Editing a minibinder against a PqqD family protein

The binder covers a stretch of beta strands, along with neighbouring loops and helices, on a bacterial PqqD family protein. This surface offers backbone groups for hydrogen bonding and hydrophobic side chains set among charged ones. All structures and binding outcomes here are computed, with no measurement behind them.

Target sequence: MKLRWPLRRRTQGSYVRSSDVSVARHGDRVVLMDLAGEQFYSLDQVAGRIWDLLAEPATPAALAERIAEEFDAPVETIRGDVAECLAGLERDGLVRAR

Starting binder: MIEIYNLNEFKKKHPEIVEEAADIMLDLLDKYEDEDEIIEKFFKKFLKNIDKSLPEEVIEILFIMAIAIGIYRKFGKPTEIDFDIDFSDLN

The predicted pose of the binder on its target:
Amino acid sequence: MKLRWPLRRRTQGSYVRSSDVSVARHGDRVVLMDLAGEQFYSLDQVAGRIWDLLAEPATPAALAERIAEEFDAPVETIRGDVAECLAGLERDGLVRAR
Amino acid sequence: MIEIYNLNEFKKKHPEIVEEAADIMLDLLDKYEDEDEIIEKFFKKFLKNIDKSLPEEVIEILFIMAIAIGIYRKFGKPTEIDFDIDFSDLN
Repeated sequence: MKLRWPLRRRTQGSYVRSSDVSVARHGDRVVLMDLAGEQFYSLDQVAGRIWDLLAEPATPAALAERIAEEFDAPVETIRGDVAECLAGLERDGLVRAR
Repeated sequence: MIEIYNLNEFKKKHPEIVEEAADIMLDLLDKYEDEDEIIEKFFKKFLKNIDKSLPEEVIEILFIMAIAIGIYRKFGKPTEIDFDIDFSDLN
């Protein structure tokens, strides 16, 4: 009899933007504003594009594929960057897993 | 990739800028309706009072903060603010 390994809960498939985040745009700069938490987050070009793609729910894998295509970069390199960006955004309450 | 600018930390470092700039922005929002005119007038007043030895990135963030706070005080929480102003014209 094979022991089924206890399923590790998948923590999330898709990410979505938090509803309390305001955005300021000036030139190429994207600034997320959590006015309730009194914090401002300046995003670089890649992080800003990740935020824009999250106008619709998206998985880290889908984000990585789109970012790699748009920046003409290896998806393997981009996967780590996307995961790190999403982890930071989630830690600060700007996105959430659903 | 993401730089975090905490409003309370900026208030500690730049206490007069945040409140004075927000009041100026609110006054301009009361007097004018054209968004581009409001932002240009605010920019001129803002730079008159800002410590220009600060890094340009910090000056830009303070500018955005003041606009956002002023708009929030008059209209409530904004969804998105979009403007284009040339910081290089001030020096």

Each step edits the incumbent, the best binder so far.

Step 1 tries L7R, Y72M and F83D, which I read as a predicted loss for binding. In the incumbent, L7 lies against target E38 and F40, Y72 against target L35, and F83 against target H26. The variant has no reliable placement. Adding charge at packing sites may be responsible, but the edits cannot be separated.

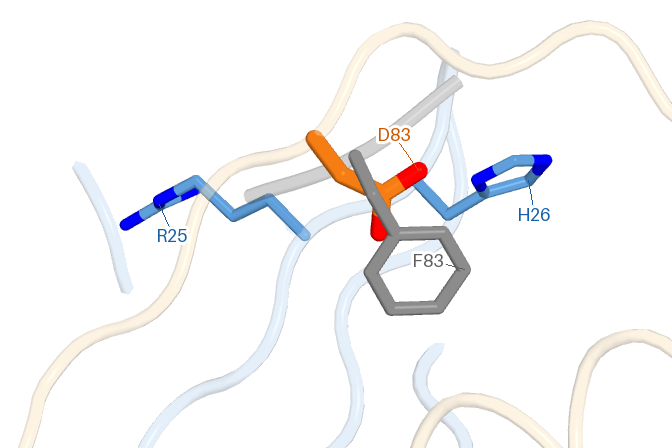
F83D beside target R25 and H26, with the old side chain gray, the new one orange and target residues blue. Throughout, dashed lines are the polar contacts of just the one model drawn; the text counts only contacts that most of the models share.

Step 2, with I4V, E60D and F83W, has lower predicted affinity than the incumbent. Binder I4 originally touches target Y41, while E60 hydrogen-bonds to target H26 and forms a salt bridge with R29. Shorter side chains may not reach, and tryptophan may crowd H26, but there is no dependable pose to check.

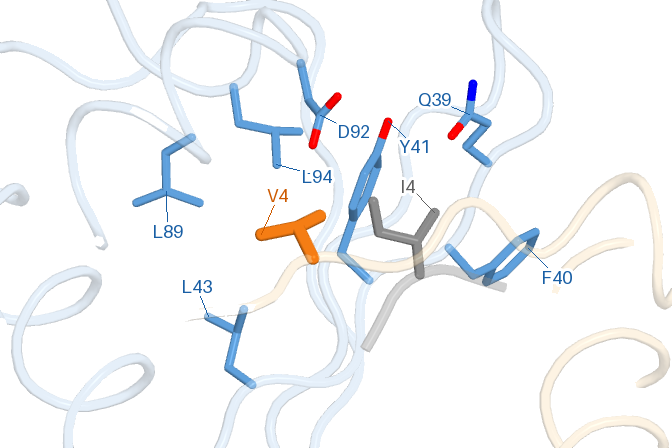
I4V, laid onto the incumbent's pose, near target Y41, L43 and L89.

In step 3, N6R and F83K undermine the modelled interaction. R6 gains packing with target Y41 and a salt bridge to D92, but sits near the target's like-charged R91. K83 loses the phenylalanine's backbone bond to target R25 and its packing against H26, and the binder shifts. These costs plausibly outweigh the new salt bridge.

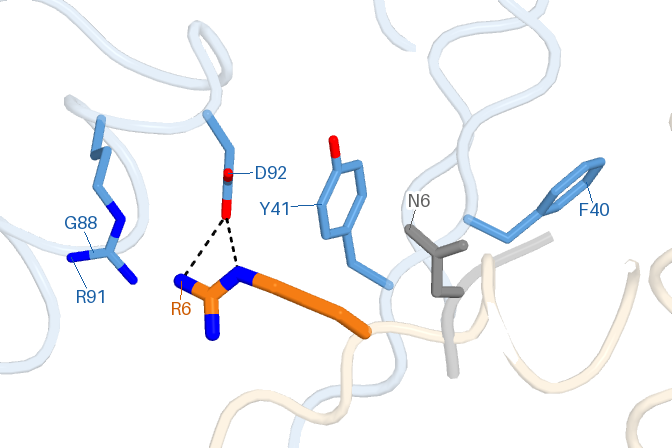
N6R near target Y41, R91 and D92, with the old binder laid onto the new pose.

Step 4 brings M1E, I4M and P78A, to my eye a non-event for predicted binding. E1 gives up a backbone bond to target D44, M4 still covers target Y41, and A78 exchanges target S22 and L35 for D20 and V21. Binder T79 picks up the bond to S22, so gains may offset losses. The incumbent stays.

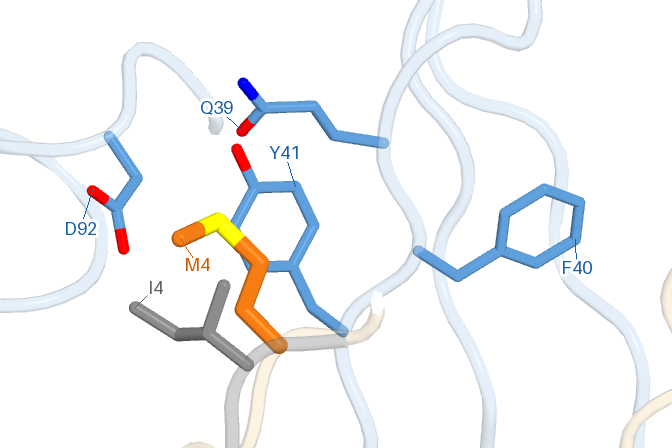
I4M near target Q39, F40, Y41 and D92.

Step 5 combines Y5K, M65L and P78G, and computed affinity falls. L65 still meets target F40, but K5 lacks the tyrosine's packing against target F40 and S42, and G78 lacks the proline's against L35. The pose shifts, with position 5 now backbone-bonded to S42 instead of F40. Lost packing and glycine's flexibility could both contribute.

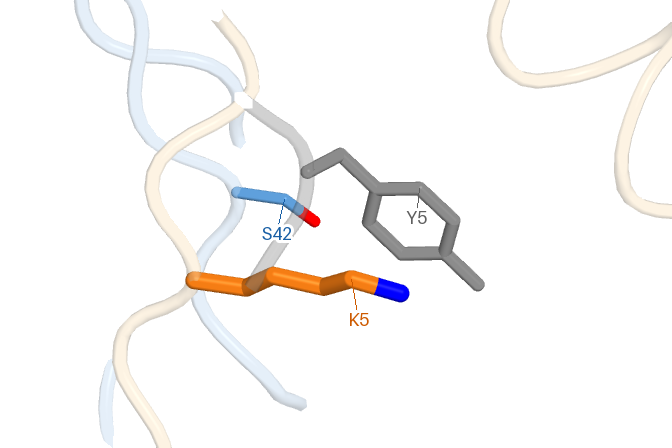
Y5K beside target S42, with the old binder laid onto the new pose.

In step 6, N6L, I85F and F87L leave the predicted interaction about as strong. Neither leucine holds a lasting target contact. F85 keeps its backbone bond to target H26 and now rests against it, perhaps replacing the ring lost at 87. The edits are not kept.

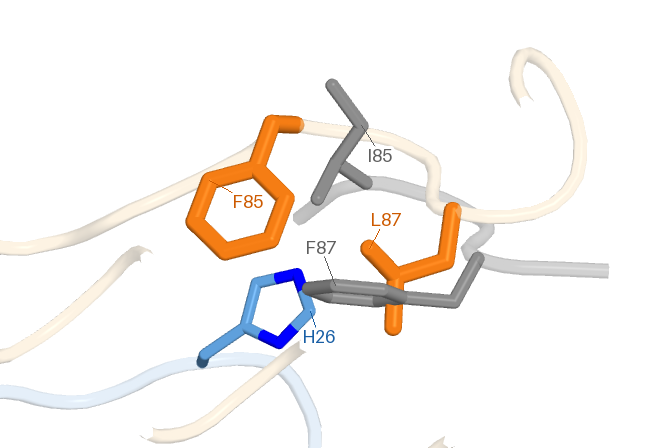
I85F and F87L around target H26.

Step 7 tries E3L and F83L, which I take as neutral for predicted binding. Position 3 moves its backbone pairing from target S42 to D44. L83 preserves both the bond to target R25 and the packing against H26 that lysine lost, suggesting that a hydrophobic side chain suffices without a ring. The starting design remains the incumbent.

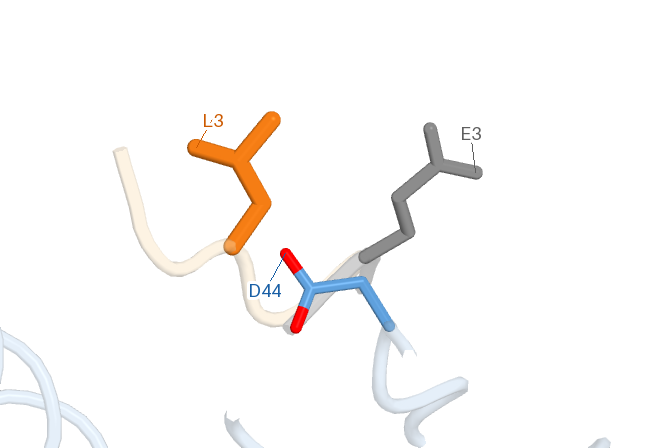
E3L beside target D44, with the old binder laid onto the new pose.

Step 8, carrying Y5F, E20N and L54K, has lower expected affinity. Y5F removes the hydroxyl from a residue lying against target F40 and S42, while binder E20 and L54 have no persistent target contact to lose. L54K might disturb the binder's own fold, but without a trustworthy pose the cause stays open.

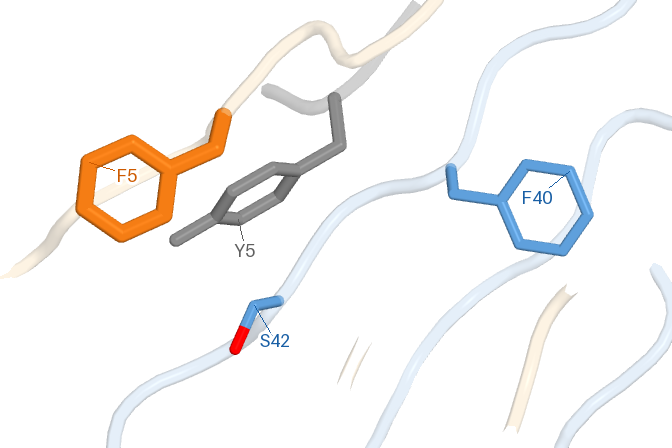
Y5F, laid onto the incumbent's pose, near target F40 and S42.

In step 9, L7R, M65E and Y72T weaken the modelled interaction. Binder L7 and M65 both cover target F40 in the incumbent, and Y72 covers target L35. The variant cannot be placed with confidence. Charged groups are costly to strip of water and probably make poor partners for the F40 ring.

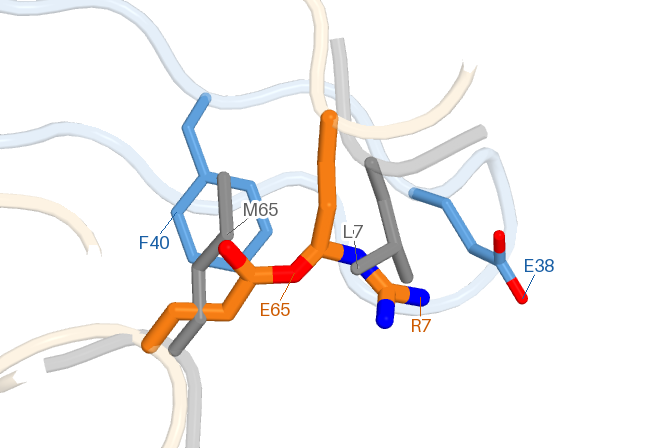
L7R and M65E near target E38 and F40.

Step 10 makes E57D, A68L and I81V, and as I see it this is a large predicted gain. Where A68 touches only target M33, L68 reaches S22, A24, M33 and F40, apparently filling space over the strands. V81 keeps its backbone bonds to target V23 and R25 and adds packing with A24. Position 57 only grazes target R29, before and after. The pose also shifts, bringing binder I2 onto target V46, A47 and I50. All three edits enter the new incumbent.

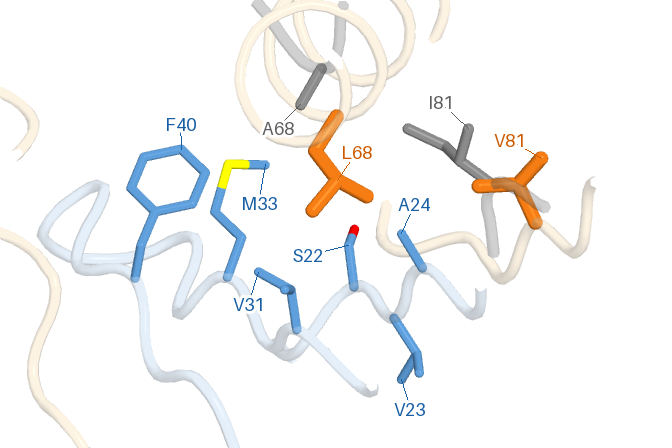
A68L and I81V among target S22, V23, A24, M33 and F40.

Step 11, with E9D and V81I, has predicted affinity similar to the incumbent's and is not adopted. Position 9 stays out of steady contact, and the restored I81 matches valine's contacts, including target A24. I infer that I81V contributes little to the previous gain, leaving A68L the likeliest source, though it is not separated from E57D.

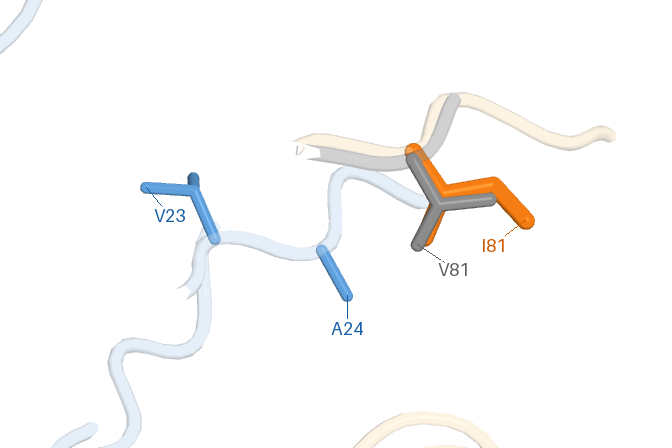
V81I beside target V23 and A24.

In step 12, M1N, P78S and V81L leave computed binding essentially undisturbed. N1 gains backbone bonding to target D44, and S78 trades packing against target D20 and L35 for a hydrogen bond to D20. L81 keeps valine's contacts, as might be expected where backbone pairing matters more than side-chain shape. The incumbent holds.

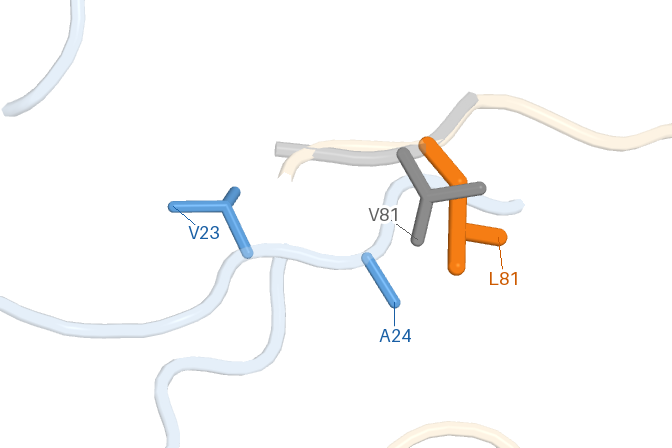
V81L beside target V23 and A24.

Step 13 introduces E3M and Y5V, which I count as a predicted gain. In the incumbent, E3 offers only backbone bonding to target D44. M3 keeps the pairing and settles against target D44, V46, A47, D81 and C85. A flexible, uncharged side chain probably suits this acid-rimmed hydrophobic patch better than glutamate. V5 keeps its backbone bond to target S42 but loses the packing there, and binder I2 leaves the patch. Both edits carry forward, their shares unresolved.

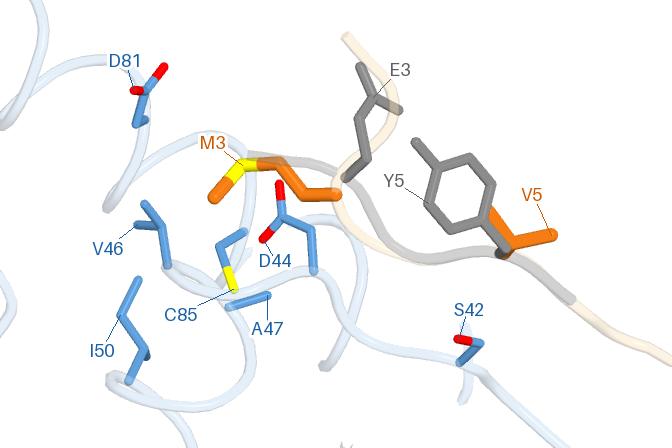
E3M and Y5V near target S42, D44, V46, A47, D81 and C85.

Step 14, with V5K, P15K and T79A, has higher predicted affinity than the incumbent and replaces it. K5 retains the backbone bond to target S42, A79 retains those to target S22 and V23, and position 15 has no stable target contact. Binder M3 adds target E84, while L68 loses target S22. These contacts do not explain the gain. Lysine at 5, part of a losing set in step 5, is evidently acceptable in this setting.

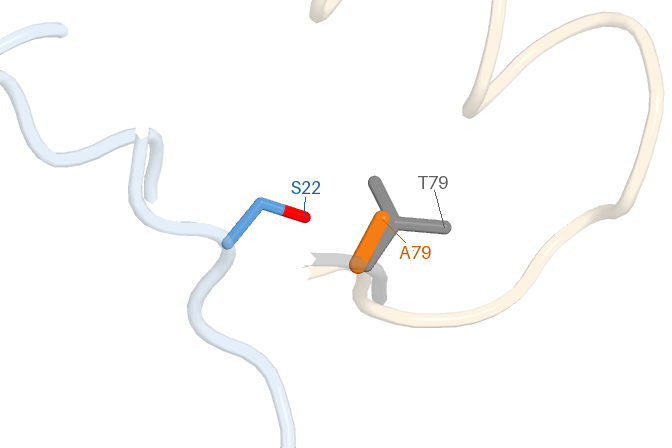
T79A beside target S22.

In step 15, I2V and I64A leave the modelled interaction about as strong. Position 2 still only brushes target D44, and A64 still touches target V31. Binder L68 gains target S22, V23 and V31 while losing F40, perhaps compensating for its smaller neighbour. Neither edit is retained.

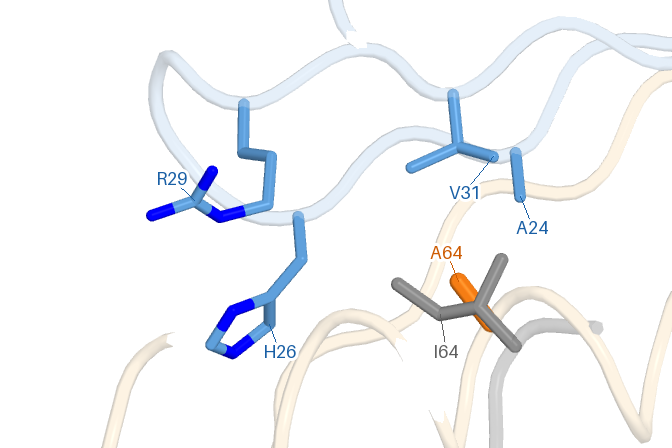
I64A near target A24, H26, R29 and V31.

Step 16 tries I61L, D84E and F87Y, in my reading a non-event for predicted binding. L61 and Y87 preserve packing against target R29 and H26 respectively, as conservative replacements often do. The longer E84 reaches the backbone of target G27, but that hydrogen bond brings no evident net benefit. The incumbent stands.

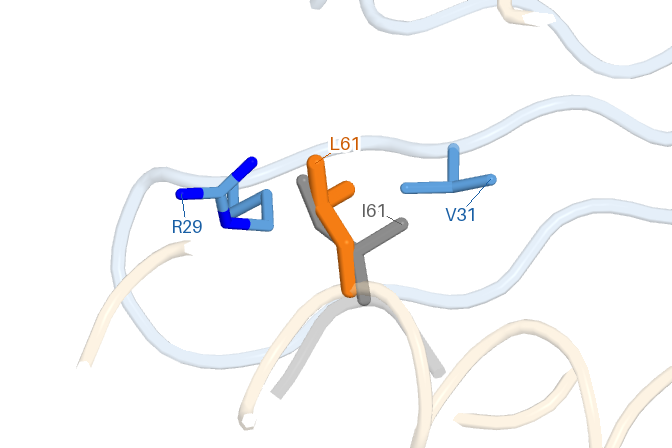
I61L beside target R29 and V31.

The best design overall comes from step 14 and differs from the start by E3M, Y5K, P15K, E57D, A68L, T79A and I81V. It is predicted to bind far better, with a confidently modelled interface.

Final binder: MIMIKNLNEFKKKHKEIVEEAADIMLDLLDKYEDEDEIIEKFFKKFLKNIDKSLPEDVIEILFIMAILIGIYRKFGKPAEVDFDIDFSDLN

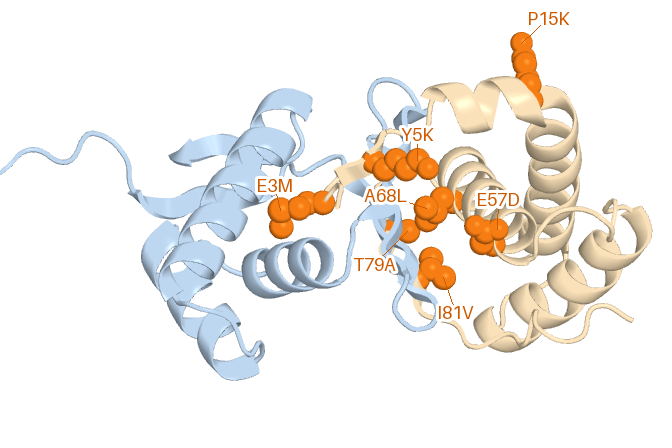
The final complex, with the target pale blue, the binder pale orange and side chains that differ from the start as orange spheres.

The predictions favor a binder that pairs its backbone with the target in two regions: binder positions 3, 5 and 7 with target D44, S42 and F40, and positions 79, 81 and 83 with target V23 and R25. Side chains there have some freedom, with valine, isoleucine and leucine all serving at 81. The favored packing comes from leucine at 68 over target A24, M33 and F40, methionine at 3 against target V46, A47 and C85, and a hydrophobic residue at 4 against target Y41. Binder L7, M65 and I69 surround target F40, Y72 covers target L35, and phenylalanine or leucine at 83 meets target H26. Binder K11, E60 and E80 supply opposite charges for target E38, R29 and R25.

The predictions disfavor charge at binder packing positions 7, 65 and 83, although that evidence comes from combined edits. They also suggest that an extra salt bridge is not worth giving up established packing and backbone pairing.